Swapping residues in a nanobody against an HxlR-type protein

The target is an HTH hxlR-type domain-containing protein from the Bacteroidota/Chlorobiota group.

Target sequence: MKEKKEISLEKPCSVGKAMGIIKGRWSFPIIRALMQETLRFKELERAVFSINTRMLVKELKELANEGLITRKAYATVPPTVEYSLTEKGRALRPVIAEIEKWSANFL

Starting nanobody, numbered sequentially rather than by an antibody scheme: QLQLVESGGGLVQAGGSLRLSCTASGSTGPNGWFRQGPGKEREFVAYIDSWDGNTYYADSVKGRFTISRDNAKNTLYLQMNSLKSEDTAVYYCAASEDESGESWVWGKGTRVTVSS

The predicted pose of the binder on its target:
């Protein structure tokens, strides 16, 4: 009778942990758009295919909560808000590149 | 529909204090105070970010004005101390619909007059 690996299934593996953080339908498209430059909300909304205002607010809050993006406000009339990647968010560049490569080859 | 109602304006002597309030009638709370003096464009006064609670002030009011929120009452405050004649203006509160940082809604304003 061999030992089962049930104890290892009590905690997520490294891939499972990452997917728990980057789990929204638009998470990678948003991060990819921010790889290019710091953007305002409407610029992101235009850059991310088929996202709407409500979905973008939700996705940005989740990404910010996970430390992947920064939201910065400026003292204009009305206030200006910009979004950019953190160091943690920028570290996903190679991951996105491999996803795009796989998609080009198999989808 | 989101509506913002300011209160607390009035006539006050220079050096005095006033506290402005802004109550929202919708789910989105107000975040900022702005003002428009006679013959001037509307200008930034103070802002509190709804995501992280950080506060921002115009240089002209730093150390004299304090912005705060009571989320339970959906109310934004502006405590104005050491008032000067140049603080005379109509004060407006504002909220970003849906918290996007876009689509700002303005209140109707409350008049503050600072006499010497």
């Amino acid at each position: 009778m061999k030992e089962k690996k049930e104890i290892s299934l009590e905690k997520p593996c490294s891939v499972g942990k990452a997917m728990g953080i980057i789990k929204g339908r638009w998470s990678f498209p948003i991060i990819r758009a921010l790889m290019q430059e710091t953007l305002r909300f409407k610029e992101l909304e235009r850059a991310v295919f088929s996202i709407n205002t409500r979905m973008l607010v939700k996705e940005l809050k989740e990404l910010a909560n996970e430390g992947l993006i920064t939201r910065k406000a400026y003292a204009t009339v009305p206030p200006t808000v910009e979004y950019s990647l953190t160091e943690k968010g920028r570290a996903l560049r190679p991951v996105i590149a491999e996803i795009e490569k796989w998609s080009a080859n198999f989808l | 529909q989101l509506q913002l109602v300011e209160s607390g304006g009035g006539l006050v002597q220079a050096g005095g204090s006033l506290r402005l309030s802004c109550t929202a009638s919708g789910s989105t709370g107000p975040n900022g105070w702005f003002r428009q003096g006679p013959g001037k464009e509307r200008e930034f006064v103070a802002y509190i970010d709804s995501w992280d609670g950080n506060t921002y002030y115009a240089d002209s009011v730093k150390g004299r004005f304090t912005i705060s929120r009571d989320n339970a009452k959906n109310t934004l405050y502006l405590q104005m101390n050491s008032l000067k004649s140049e603080d005379t203006a109509v004060y407006y509160c504002a909220a970003s619909e849906d918290e996007s940082g876009e689509s700002w809604v303005w209140g109707k304003g409350t008049r503050v007059t600072v006499s010497s």

All structures and binding outcomes here are computed predictions, untested by experiment.

Round 1. What happens on changing the binder's aspartate 49 to leucine, tryptophan 51 to isoleucine and serine 100 to phenylalanine?

Result: The predicted effect is strongly negative, so the starting design remains the current lead. No reliable binding mode emerges. Asp49 had paired with target Arg71, and Trp51 had rested against target Leu60, Lys61 and Tyr83. Losing that charge and ring plausibly hurts, though no swap is isolated.

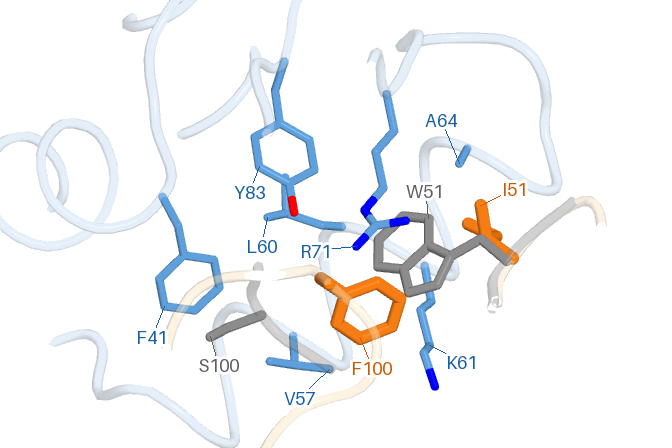
Tryptophan 51 to isoleucine and serine 100 to phenylalanine, overlaid near target Phe41, Lys61 and Tyr83, with old side chains gray, new ones orange and target residues blue. Throughout, dashed lines are the polar contacts of just the one model drawn; a bond that most other predictions lack is treated as absent in the text.

Round 2. What does changing glutamate 99 to aspartate, in the binder's CDR3 loop, do?

Result: It is predicted to improve binding and is carried forward. The shorter acid keeps the salt bridge to target Lys61, perhaps with less flexibility to lose, and binder Phe34 gains contact with target Pro78.

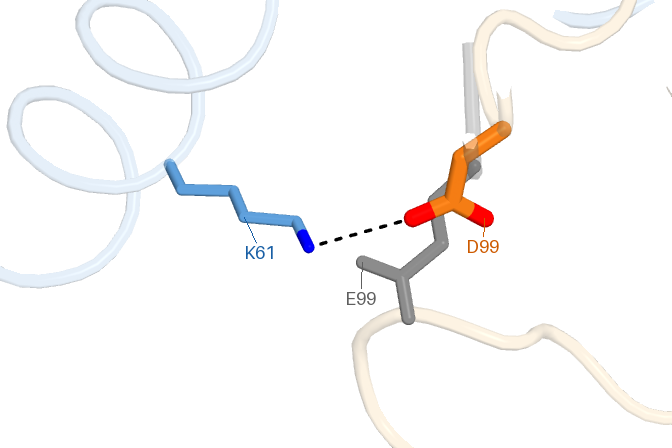
Glutamate 99 to aspartate, beside target Lys61.

Round 3. How about aspartate 99 to glutamine, glutamate 102 to glutamine and tryptophan 104 to valine?

Result: This is a far poorer predicted binder, with no dependable placement. Neutral amides cannot replace the salt bridges to target Lys61 and Arg40, and valine offers less surface for target Pro78 and Pro79. Any of these losses could contribute.

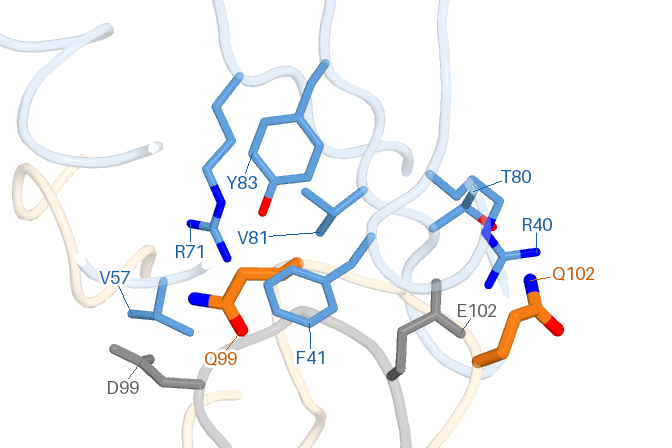
Aspartate 99 and glutamate 102 to glutamine, overlaid near target Arg40, Phe41 and Arg71.

Round 4. What follows from changing the binder's glutamate 97 to tyrosine?

Result: The swap is predicted to impair binding and is dropped. Neither side chain touches the target consistently. Binder Ser100 loses its backbone hydrogen bond to target Tyr83, suggesting an indirect disturbance of CDR3.

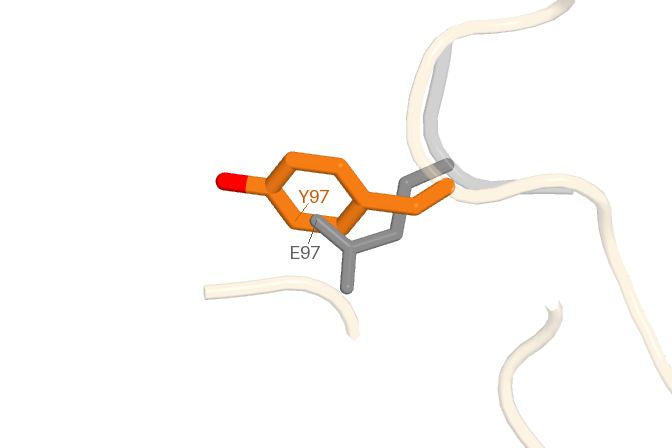
Glutamate 97 to tyrosine, with no target residue close enough to draw.

Round 5. How does CDR3 respond to serine 96 to aspartate, glutamate 102 to aspartate, serine 103 to tyrosine and tryptophan 104 to phenylalanine?

Result: The set is expected to reduce affinity sharply. Yet Asp96 gains a salt bridge to target Arg71, Tyr103 hydrogen-bonds to target Glu45, and Phe104 still meets both target prolines. Binder Phe34 loses target Pro78, but the contacts do not explain so large a decline.

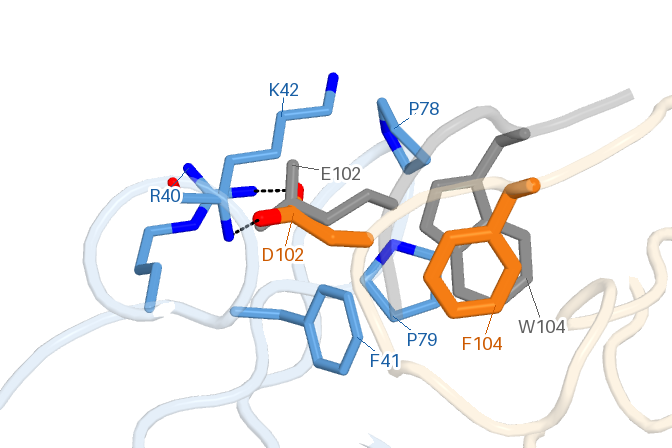
Glutamate 102 to aspartate and tryptophan 104 to phenylalanine, with target Arg40, Pro78 and Pro79.

Round 6. What about tyrosine 47 to isoleucine, tyrosine 56 to valine, glutamate 102 to tryptophan and tryptophan 104 to isoleucine?

Result: These are predicted to be highly deleterious, leaving the complex uncertain. Three rings that covered target Ala73, Pro78 and Pro79 disappear, along with the acid facing target Arg40. Smaller branched side chains may not span that surface.

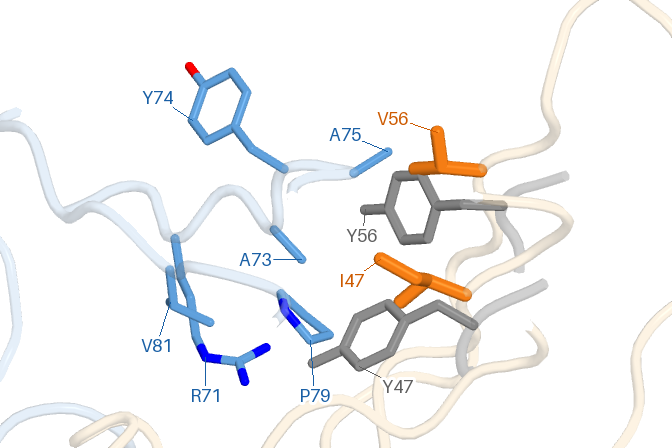
Tyrosine 47 to isoleucine and tyrosine 56 to valine, near target Ala73 and Pro79.

Round 7. What comes of tyrosine 47 to lysine, serine 100 to asparagine and glutamate 102 to proline?

Result: The predicted effect is strongly negative, with no convincing fit. Lysine puts charge where a ring met nonpolar target Ala73 and Pro79, while proline removes the partner of target Arg40 and may distort CDR3.

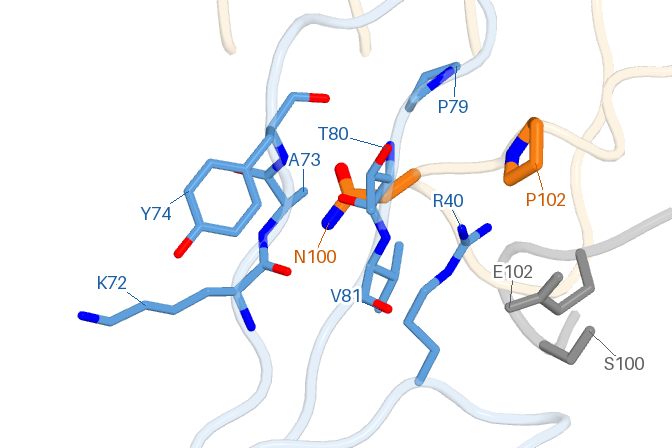
Serine 100 to asparagine and glutamate 102 to proline, overlaid near target Arg40 and Pro79.

Round 8. How do aspartates 98 and 99 to asparagine, serine 100 to proline and glutamate 102 to aspartate fare?

Result: They are predicted to impair binding severely. The nanobody shifts, losing the salt bridge to target Lys61 and the backbone bond to target Tyr83. Its framework Phe34 also leaves target Val77 and Pro79, and new contacts apparently fail to compensate.

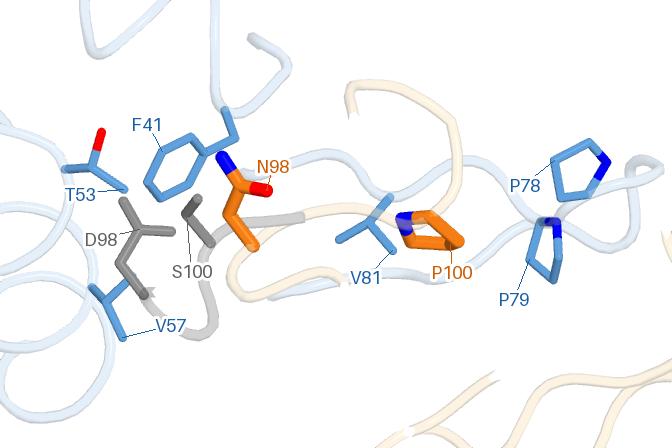
Serine 100 to proline and aspartate 98 to asparagine, near target Phe41 and Pro79, with the old binder superimposed.

Round 9. What does the binder's tryptophan 104 to tyrosine do alone?

Result: The variant is a poorer predicted binder. Tyr104 still lies against target Pro78 and Pro79, but binder Phe34 loses Pro78 and binder Ser100 loses its bond to target Tyr83. The larger indole may brace its neighbors.

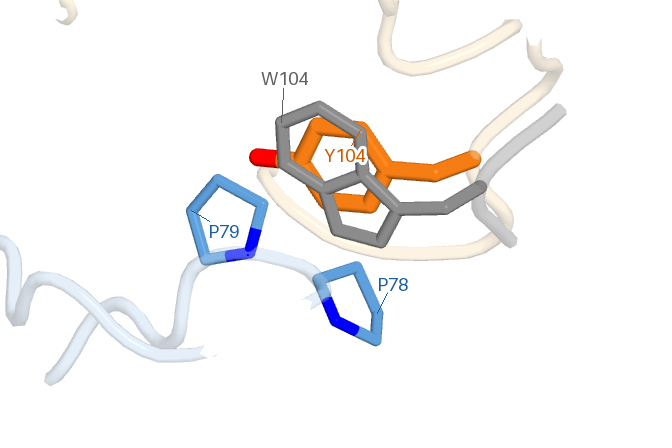
Tryptophan 104 to tyrosine, against target Pro78 and Pro79.

Round 10. What happens with tyrosine 47 to tryptophan, tryptophan 51 to glutamine and tryptophan 104 to tyrosine?

Result: Expected affinity falls steeply, and no trustworthy arrangement appears. Beyond shrinking ring 104, the set puts a flexible polar group where Trp51 covered target Leu60 and Tyr83, probably sacrificing hydrophobic packing.

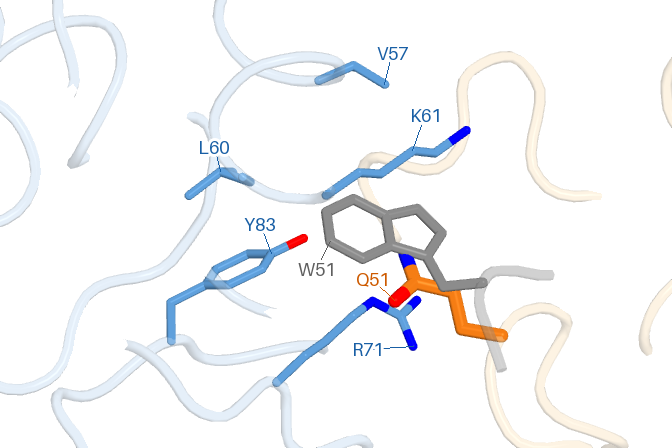
Tryptophan 51 to glutamine, near target Leu60, Lys61 and Tyr83.

Round 11. How about serine 50 to lysine, tyrosine 56 to phenylalanine, glycine 101 to alanine and tryptophan 104 to tyrosine?

Result: Together they are predicted to be very deleterious. Phe56 spreads from target Ala73 onto Tyr74, Ala75 and Pro79, but Tyr104 disengages, and binder Phe34 and Arg42 lose target Val77. The original grip on this target loop seems more valuable.

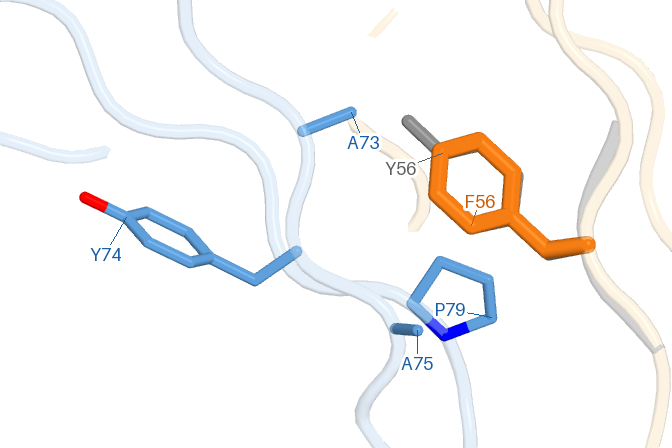
Tyrosine 56 to phenylalanine, near target Ala73 and Tyr74, with the old binder superimposed.

Round 12. What follows from aspartate 98 to asparagine, serine 100 to methionine and tryptophan 104 to methionine?

Result: This is a much poorer predicted binder, with no settled orientation. Methionine lacks a flat face for the target's prolines and, at binder position 100, might crowd target Phe41.

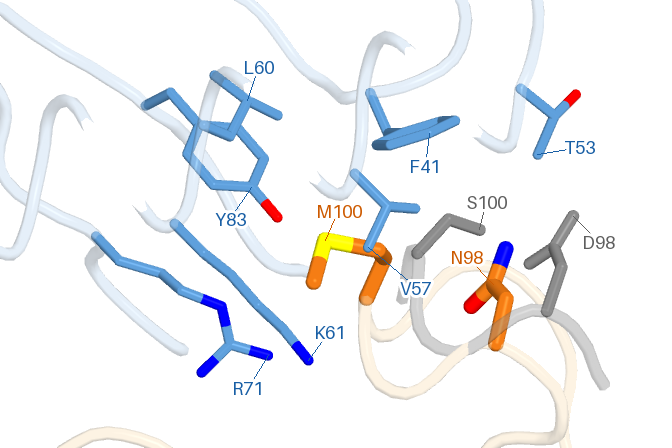
Serine 100 to methionine and aspartate 98 to asparagine, near target Phe41 and Thr53.

Round 13. What comes of aspartate 98 to glutamine, serine 100 to asparagine, glutamate 102 to aspartate and serine 103 to tyrosine?

Result: The set is expected to enhance affinity and becomes the current lead. The longer Gln98 reaches target Val57 and hydrogen-bonds to Lys61, while binder Asp99 switches from that lysine to target Arg71. Asn100 preserves serine's contacts. Asp102 bonds to the backbone of target Phe41 and Lys42, and Tyr103 covers both while bonding to target Glu45. Binder Trp104 adds a bond to target Pro79's backbone. Three of these swaps appeared in rejected sets, so context evidently matters.

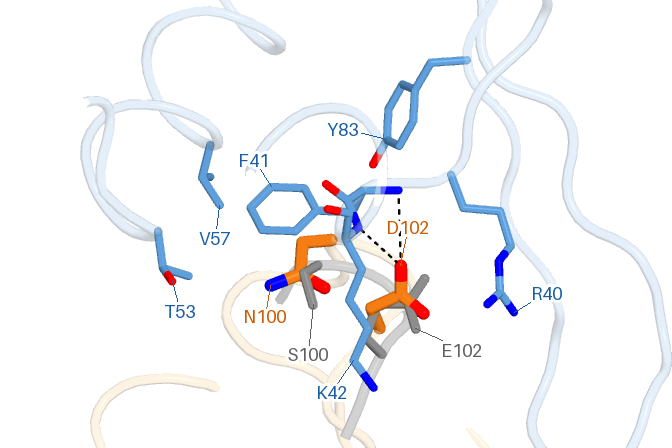
Serine 100 to asparagine and glutamate 102 to aspartate, with target Phe41, Lys42 and Tyr83.

Round 14. How do tyrosine 47 to isoleucine, aspartate 49 to glutamate, tyrosine 56 to methionine and aspartate 102 to glycine fare?

Result: The predicted effect is heavily negative, and placement is unreliable. Glycine has no carboxylate for the backbone of target Phe41 and Lys42, both rings on target Ala73 vanish, and a longer acid may fit target Arg71 less well.

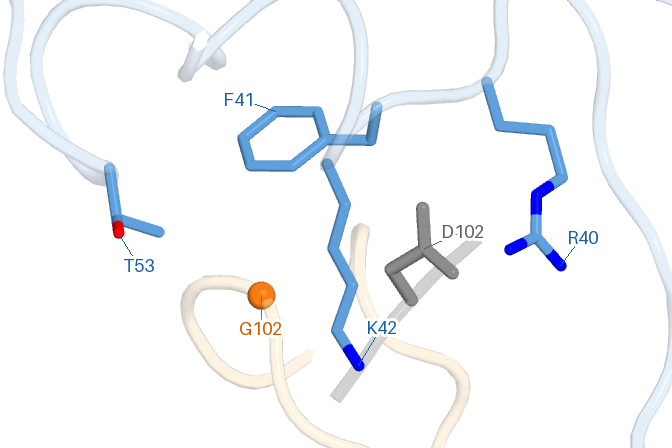
Aspartate 102 to glycine, overlaid near target Arg40, Phe41 and Lys42.

Round 15. What does changing the binder's glycine 101 to arginine do?

Result: It is predicted to impair binding greatly, yielding no credible complex. Glycine only grazes target Pro79 and Val81. Arginine probably lacks room there, or disfavors a turn that glycine permits.

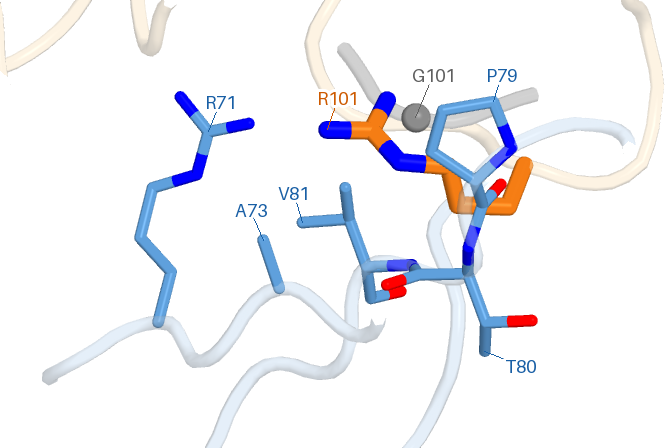
Glycine 101 to arginine, overlaid near target Arg71, Pro79 and Val81.

Round 16. What about glycine 29 to serine, aspartate 52 to asparagine and glutamate 97 to tyrosine, one in each CDR?

Result: The trio is predicted to be beneficial and becomes the current lead. Where Glu97 only brushed target Val57, Tyr97 lies along the target's helical Thr53, Arg54 and Val57. Asn52 skims target Arg71, Ser29 makes no lasting contact, and binder Tyr47 gains target Val81. Tyr97 was unfavorable in round 4, so its fit may depend on the altered CDR3 or its companion swaps.

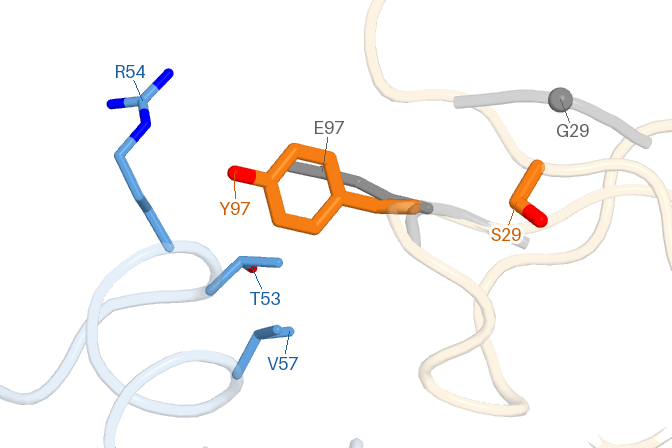
Glutamate 97 to tyrosine and glycine 29 to serine, with target Thr53, Arg54 and Val57.

Round 17. How does CDR3 take asparagine 100 to serine, glycine 101 to proline and aspartate 102 to glutamate?

Result: Expected affinity drops sharply, with no clear binding mode. Two swaps restore previously tolerated residues, casting suspicion on proline. Its rigid ring could misalign the neighbors that bond to target Tyr83, Phe41 and Lys42.

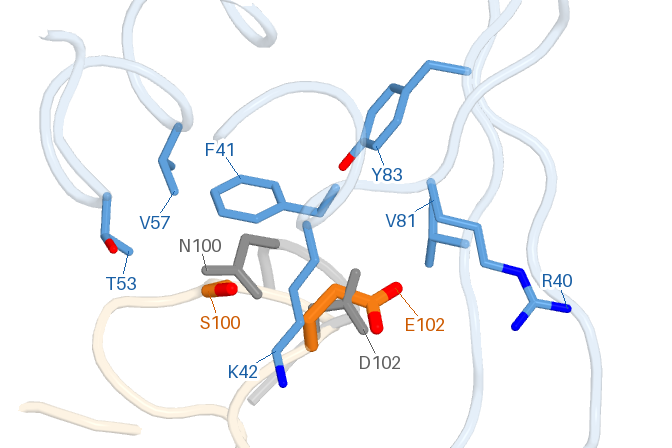
Aspartate 102 to glutamate and asparagine 100 to serine, overlaid near target Arg40, Phe41 and Tyr83.

Round 18. What follows from tryptophan 51 to glutamate in CDR2?

Result: This swap alone gives a far poorer predicted binder that cannot be placed reliably. Although target Lys61 and Arg71 are positive, their aliphatic stems, with target Leu60 and Tyr83, apparently favor a broad ring over an acid.

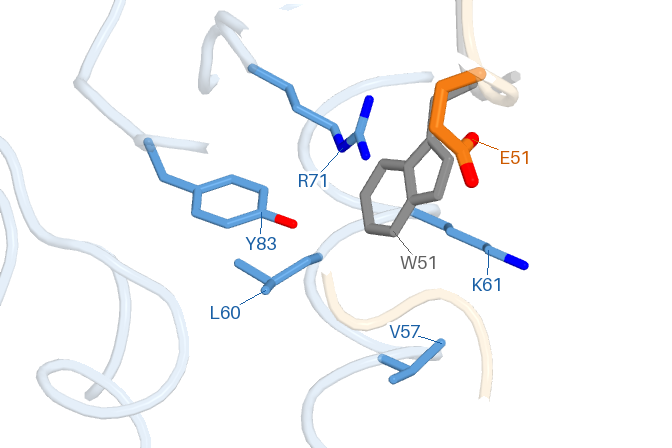
Tryptophan 51 to glutamate, among target Leu60, Lys61, Arg71 and Tyr83.

Round 19. What happens with tryptophan 51 to methionine, asparagine 52 to aspartate, tyrosine 103 to glutamate and tryptophan 104 to alanine?

Result: They are predicted to be strongly deleterious, leaving the fit unresolved. Both tryptophan surfaces are gone, and Glu103 may repel target Glu45, to which tyrosine had hydrogen-bonded.

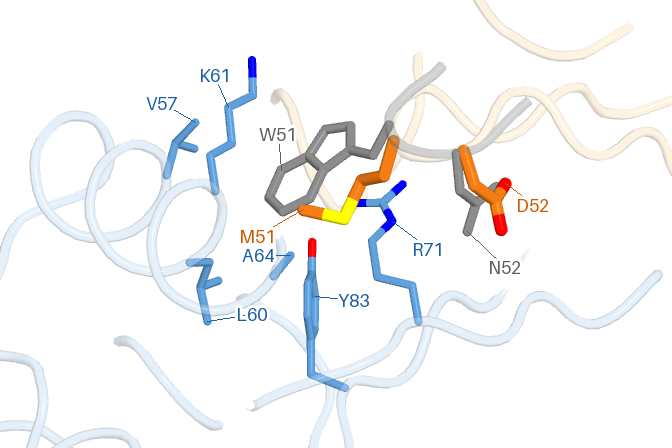
Tryptophan 51 to methionine and asparagine 52 to aspartate, overlaid near target Leu60, Lys61 and Arg71.

The best design carries the swaps of rounds 2, 13 and 16 and is a far better predicted binder than the start.

Final sequence: QLQLVESGGGLVQAGGSLRLSCTASGSTSPNGWFRQGPGKEREFVAYIDSWNGNTYYADSVKGRFTISRDNAKNTLYLQMNSLKSEDTAVYYCAASYQDNGDYWVWGKGTRVTVSS

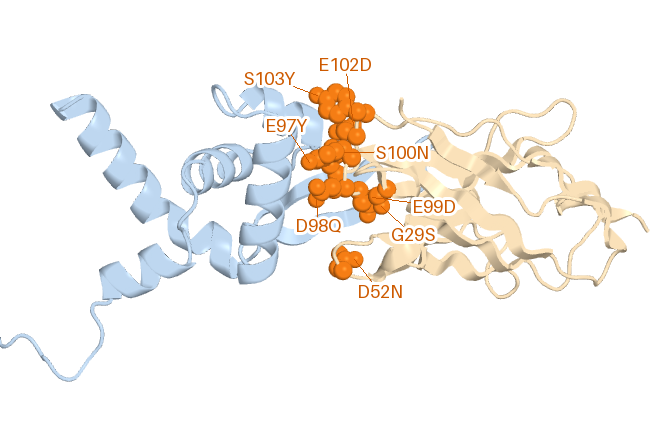
The final complex, with the target pale blue, the binder pale orange and side chains that differ from the start as orange spheres.

The predictions favor aromatic coverage of this target: binder Trp51 on the patch around target Leu60 and Tyr83, binder Trp104, Phe34 and Trp106 on the target loop from Val77 to Pro79, and binder Tyr47 and Tyr56 on target Ala73. Single swaps support Trp51 and Trp104 directly.

They also favor short acids, with binder Asp49 and Asp99 facing target Arg71 and binder Asp102 engaging target Arg40 and the adjacent backbone. Binder tyrosines at 97 and 103 and amides at 98 and 100 suit the target's helices, though their support comes only from combinations. The predictions disfavor shrinking the tryptophans at 51 and 104 or placing arginine at binder Gly101 and, less directly, neutralizing the salt-bridging acids or putting proline into CDR3.